# Mutating a nanobody against a DNA alkylation repair protein

A surface that mixes exposed hydrophobic side chains with charged ones poses a double problem: a binder must cover the former without burying the latter unpaired. The largely helical site studied here, on a DNA alkylation repair protein from Rhodobacterales, was such a surface. All structures and changes in binding came from a computer model that assessed predicted interfaces, and none was measured.

Target sequence, possibly a single domain: MVEGWVSAPHLWTRRAALVMTLPWTRQNFPRPAELAVRDRVLGWCATLAPDRDWFIQKAVAWWVRDLSRHDPARARQFLADHGETLKPFARKEAARHLTT

Starting nanobody: QVQLQESGGGLVQAGGSLRLSCAASGRGFRIYAMGWFRQAPGKEREFVAAVFWRDGDTYYADSVKGRFTISRDNAKNTVFLQMNSLKPEDTAVYYCAGVWLSEDDDDDDYDFYWGKGTQVTVSS

Backbone model:
């Protein structure tokens, strides 16, 4: 059990896991370990995109929005793949810093 | 412009207890969530516990459930981690972490801050 928060994907654990991993969106030159965190969290965001809970939607939106400032191609790809499953407010916020 | 200050670390024997505190200071912020991470030498920083400020919801890593309790003092902008039944594998630098919202009317903006860390050493 190397990382307790990544191994316990309960709903309330998932909210905390998204919010508390936000700093891993911020590297312009991420190390392999930081890229691995991004891959894992984006996988959770994909699983959680259909979840109607407002806190989950907000957390997904924040994660994708902040990633877009440091890796816009990955953020665009996430929204292309999963954006229609997000609530409208979350999709808009996730795309806030992206150009069409 | 937000500072996090941890205290309460130290050396303790296995089975013992410690209580960590983390006080937030600064201007123009509203706390969204606070929590704790830890990092043992040679390992990646890992999540320990978090509390969401408005609703009080708490979350724990599986490795600490039942032994650690996170709590908060809203008036003092302080989070606590009560650590009981400590094991040598709990030895790490413990970092306070915080997610702040600006007081701006249009804010979905947040900032994330790390504390400087406090050493916890559990001897066998």
């Amino acid at each position: 059990m190397v990382e307790g928060w990544v191994s316990a994907p309960h709903l309330w654990t998932r909210r905390a896991a998204l919010v508390m991993t936000l700093p891993w969106t911020r590297q312009n030159f991420p190390r392999p370990a930081e890229l691995a965190v991004r891959d894992r969290v984006l996988g959770w965001c994909a699983t959680l995109a259909p979840d109607r809970d407002w806190f989950i939607q907000k957390a997904v939106a924040w994660w994708v929005r902040d990633l877009s400032r440091h890796d816009p191609a990955r953020a665009r790809q996430f929204l292309a793949d999963h954006g229609e499953t997000l609530k409208p407010f979350a999709r808009k916020e996730a795309a806030r810093h992206l150009t069409t | 412009q937000v500072q996090l200050q941890e205290s309460g670390g130290g050396l303790v024997q296995a089975g013992g207890s410690l209580r960590l505190s983390c006080a937030a200071s600064g201007r123009g912020f509203r706390i969204y969530a606070m929590g704790w991470f830890r990092q043992a030498p040679g390992k990646e920083r890992e999540f320990v516990a978090a509390v969401f400020w408005r609703d009080g919801d708490t979350y724990y890593a599986d490795s600490v459930k039942g032994r650690f309790t996170i709590s908060r003092d809203n008036a003092k902008n302080t989070v606590f981690l009560q650590m009981n039944s400590l094991k040598p594998e709990d030895t790490a630098v413990y970092y306070c972490a915080g997610v702040w919202l600006s007081e701006d009317d249009d804010d979905d903006d947040y900032d994330f801050y790390w504390g400087k860390g406090t050493q916890v050493t559990v001897s066998s």

Numbering runs sequentially along each chain, without an antibody scheme. Target residues are labelled as such, and all others belong to the nanobody. Initially, CDR2 faced target R15, framework aromatics covered target M20 and W24, and CDR3 reached target W62. Each round was compared with the incumbent, the best design up to that point.

## Round 1: D to E at position 57, Y to S at position 59, D to W at position 108

Together, these mutations were predicted to be beneficial, and the variant became the incumbent. In CDR3, D108 had sat near the like charge of target E93. W108 removed that pairing, packed against target K58, A61, W62, F89 and E93, and hydrogen-bonded through the backbone to target W62 and R65. In CDR2, E57 preserved the salt bridge to target R15, while S59 gave up some of the tyrosine's packing for a hydrogen bond to the backbone of target W12. The tryptophan was a plausible source of the gain, but was not tested alone.

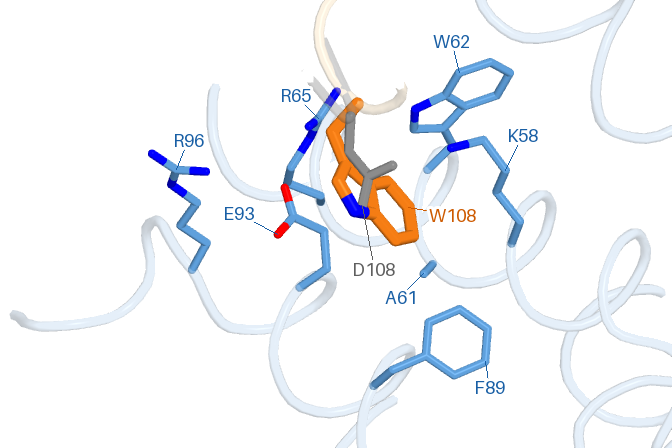
D to W at position 108 near target W62, F89 and E93, with the old side chain gray, the new one orange and target residues blue. These views use one predicted model apiece and draw its polar contacts as dashes; the text follows the consensus of the predictions, so the two can differ.

## Round 2: A to V at position 50, E to Q at position 57, T to M at position 58, Y to M at position 110

This set was predicted to be deleterious. In CDR2, Q57 touched target W12 but lost the salt bridge to target R15, V50 still met target M20, and M58 made no stable contact. In CDR3, M110 retained packing on target L22 and W62 but lost the tyrosine's contact with target R26 and hydrogen bond to target D66. These polar losses may have outweighed a new salt bridge between D107 and target K58.

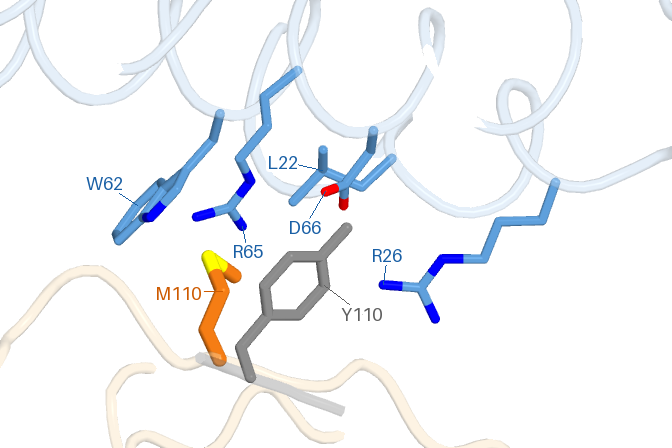
Y to M at position 110, with target L22, R26, W62 and D66.

## Round 3: S to F at position 59

On its own, this CDR2 mutation was predicted to be strongly deleterious. Phenylalanine packed against target T13 and A16 but forfeited the hydrogen bond to the backbone of target W12. A small polar group apparently suited this spot better than a ring.

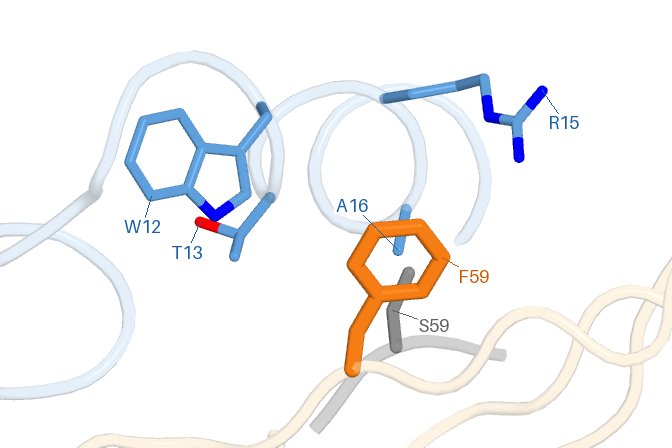
S to F at position 59, with target W12, T13 and A16.

## Round 4: A to L at position 33, L to I at position 101, Y to K at position 110

The combination was predicted to be strongly deleterious, and no reliable binding mode emerged. In the incumbent, A33 of CDR1 grazed target M20, and L101 of CDR3 rested on target W62. Lysine at 110 would replace an aromatic ring with a positive charge near target R26, a possible but unisolated cause.

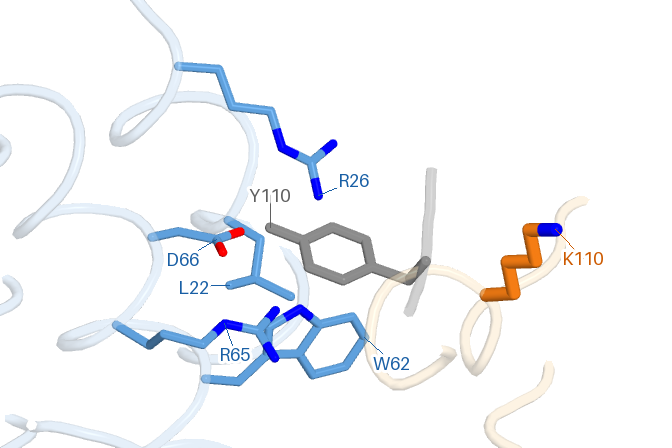
Y to K at position 110, with target L22, R26, W62 and D66.

## Round 5: A to W at position 50, S to T at position 59, D to M at position 107, W to K at position 108

These mutations were predicted to be highly deleterious, leaving the nanobody's placement uncertain. Tryptophan may have been too large where A50 met target M20, and lysine could hardly reproduce the broad packing of W108. The effects of replacing S59 and D107, previously hydrogen-bonded to target W12 and K58 respectively, could not be separated from these.

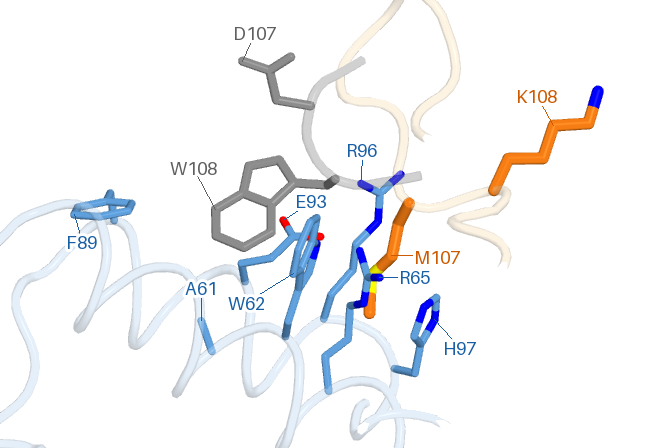
W to K at position 108 and D to M at position 107, laid onto the earlier pose near target W62, F89 and E93.

## Round 6: V to W at position 99

This single CDR3 mutation was predicted to be strongly deleterious. V99 had packed against target V19, whereas the variant could not be placed with confidence. The indole probably needed more room than this hydrophobic contact offered.

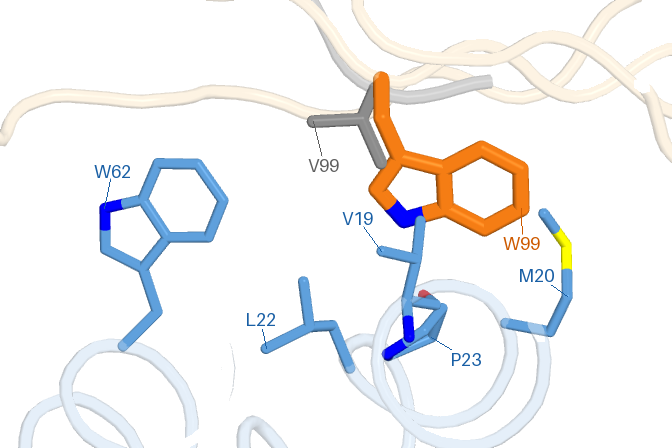
V to W at position 99, with target V19, M20 and W62.

## Round 7: Y to T at position 110

Threonine here was predicted to be severely deleterious, and no dependable complex was obtained. Y110 had lain against target L22, R26 and W62 while hydrogen-bonding to target D66. Threonine also carries a hydroxyl, but presumably lacked the reach and surface to do either job.

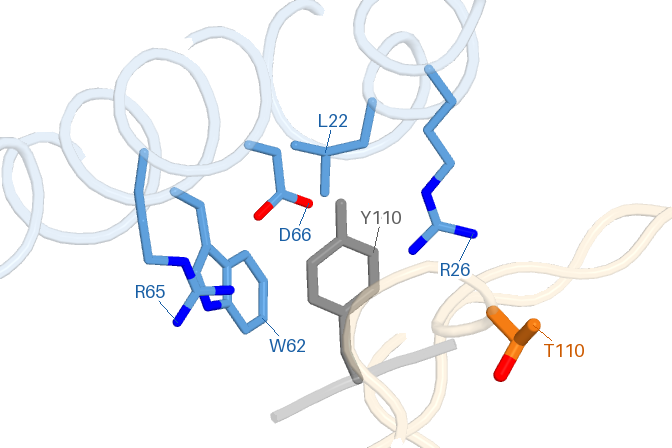
Y to T at position 110, laid onto the earlier pose beside target L22, W62 and D66.

## Round 8: T to L at position 58, S to Y at position 59, D to T at position 109, Y to I at position 110

The set was predicted to be strongly deleterious and gave no trustworthy binding mode. T58 and D109 had only brushed target W12 and R65, respectively. Likelier causes were the loss of Y110 and the return of a ring at 59, both resembling earlier unfavorable single mutations.

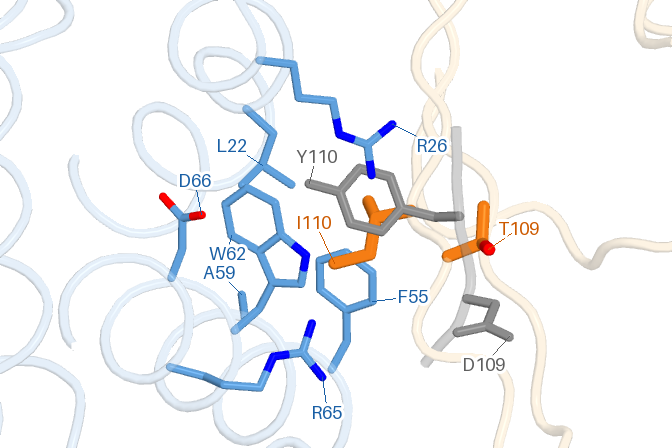
Y to I at position 110 and D to T at position 109, with target L22, W62, R65 and D66.

## Round 9: F to Y at position 52, V to F at position 99, L to E at position 101, D to T at position 107

A strongly deleterious effect was predicted, with the docking left unresolved. F52 of CDR2 had packed on target R15, A16 and V19, and D107 had made a backbone hydrogen bond to target K58. Phenylalanine at 99 may have crowded target V19, and glutamate at 101 would put a charge where leucine covered target W62. No mutation could be singled out.

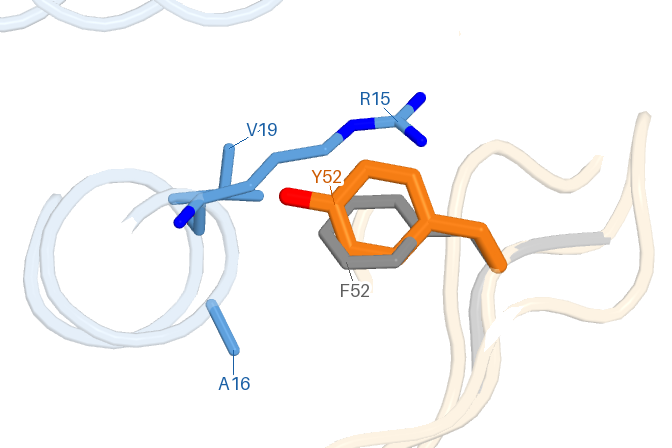
F to Y at position 52, laid onto the earlier pose beside target R15, A16 and V19.

## Round 10: D to E at position 107

Lengthening this CDR3 side chain was predicted to be beneficial, and E107 was carried forward. The backbone hydrogen bond to target K58 persisted, while S59 lost its packing on target T13. A longer acid might better complement the lysine, but the contacts did not explain the gain.

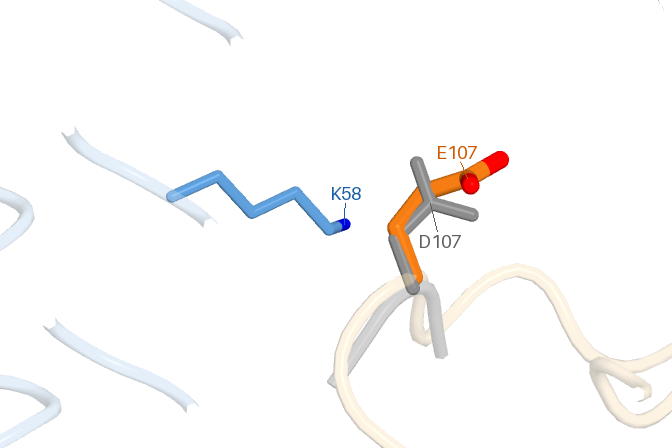
D to E at position 107, with target K58.

## Round 11: F to Y at position 52, S to T at position 59, W to F at position 108, F to K at position 112

These mutations were predicted to be highly deleterious, and no credible complex formed in the model. Lysine at 112 in CDR3 replaced a ring that had covered target M20 and P23, probably a poor exchange on a nonpolar patch. The milder changes at 52, 59 and 108 also altered interface residues and may have contributed.

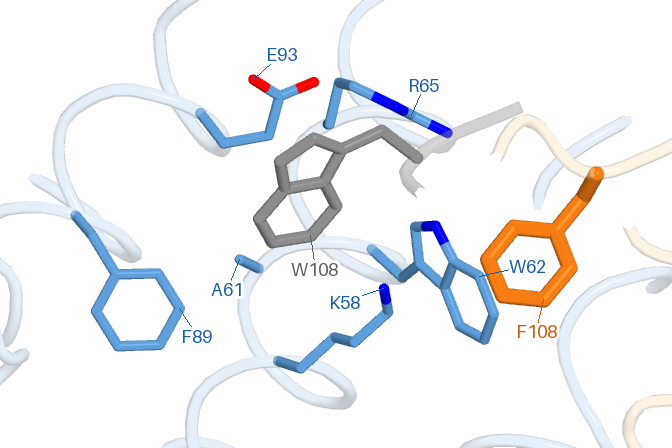
W to F at position 108, laid onto the earlier pose near target W62, F89 and E93.

## Round 12: A to V at position 33

This CDR1 mutation was predicted to be neutral, so the incumbent stood. Valine turned a glancing contact with target M20 into proper packing, which apparently added little where several residues already covered the methionine.

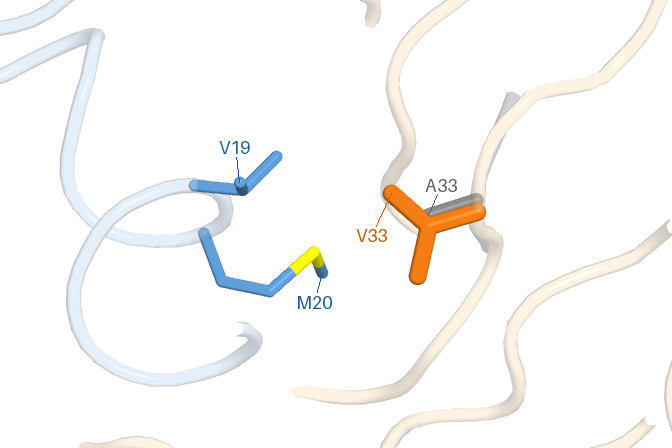
A to V at position 33, with target V19 and M20.

## Round 13: R to A at position 54

Removing this CDR2 charge was predicted to be neutral and was not retained. Neither arginine nor alanine contacted the target consistently, in keeping with a position outside the interface.

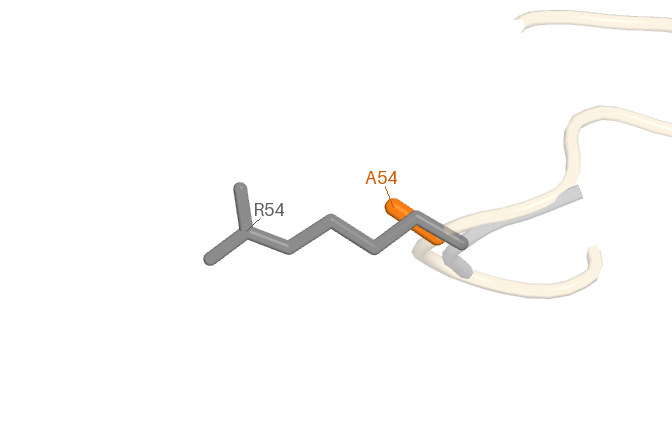
R to A at position 54, with no target residue near enough to be drawn.

## Round 14: F to L at position 29, A to V at position 33, E to D at position 103, D to S at position 111

The combination was predicted to be beneficial and replaced the incumbent. V33 again packed on target M20, but had been neutral alone. Position 29 in CDR1 and positions 103 and 111 in CDR3 lacked stable target contacts before and after. Meanwhile, Y32 lost a hydrogen bond to target R15, and F52 lost its packing on target V19. The contacts did not account for the gain, which may have involved loop conformation.

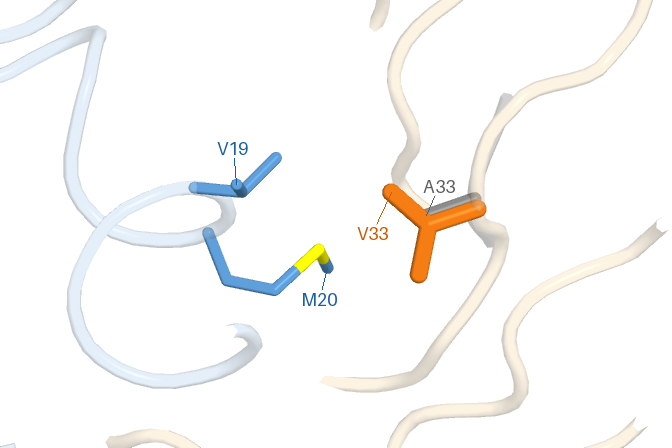
A to V at position 33, shown beside target V19 and M20.

## Round 15: L to F at position 101

Phenylalanine at this CDR3 position was predicted to be deleterious. Like leucine, it packed on target W62, and it gained no new partner. The rigid ring may have fitted less well, though the contacts showed no clear cause.

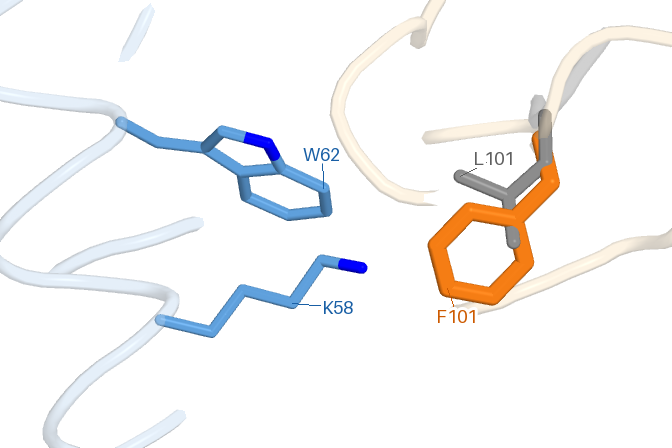
L to F at position 101, with target K58 and W62.

## Round 16: S to L at position 59, A to G at position 97, E to W at position 107, D to A at position 109

This set was predicted to be strongly deleterious. W107 kept the backbone hydrogen bond to target K58 and added packing on target W54, K58 and F89, but removed a negative charge near the lysine. G97, like alanine, only grazed target M20, and A109 lost a marginal contact with target R96. Whereas S59 had packed on target W12, L59 met target T13 and A16, and E57 now touched target W12. Phenylalanine had shown the same pattern at 59, suggesting that position as one cause.

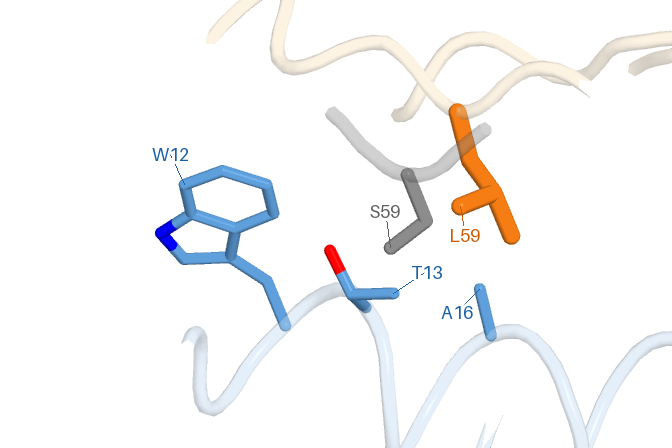
S to L at position 59, with target W12, T13 and A16.

## The resulting design

The best design came from round 14 and accumulated the mutations of rounds 1, 10 and 14. Its interface was modelled with confidence, and its predicted binding was far better than that of the starting nanobody.

Final sequence: QVQLQESGGGLVQAGGSLRLSCAASGRGLRIYVMGWFRQAPGKEREFVAAVFWRDGETSYADSVKGRFTISRDNAKNTVFLQMNSLKPEDTAVYYCAGVWLSDDDDEWDYSFYWGKGTQVTVSS

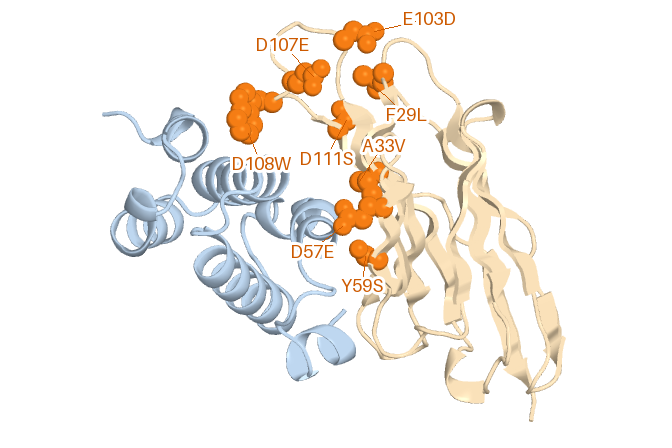
The final complex, with the target pale blue, the nanobody pale orange and side chains that differ from the start as orange spheres.

## What the predictions favored at this site

The modelled interface rested on hydrophobic coverage. F37, F47, F112 and W114 covered the patch formed by target M20, P23 and W24, while Y32, L101, W108 and Y110 surrounded target W62. Tyrosine at 110 had the clearest support, combining ring packing with hydrogen bonds to target R26 and D66. Tryptophan at 108, which reached target F89, was favored only as part of a combination.

Around this core, the predictions favored acids facing basic residues: D55 and E57 at target R15, E44 at target R31, and glutamate over aspartate at 107 near target K58.

Elsewhere they favored compact side chains, namely serine at 59 beside target W12, valine at 99 against target V19 and leucine at 101. An aromatic replacement at any of these three positions was predicted to be deleterious on its own, as was shortening Y110 to threonine. Variants that put a charge in place of L101, W108, Y110 or F112 also fared poorly in the model, although each carried other mutations.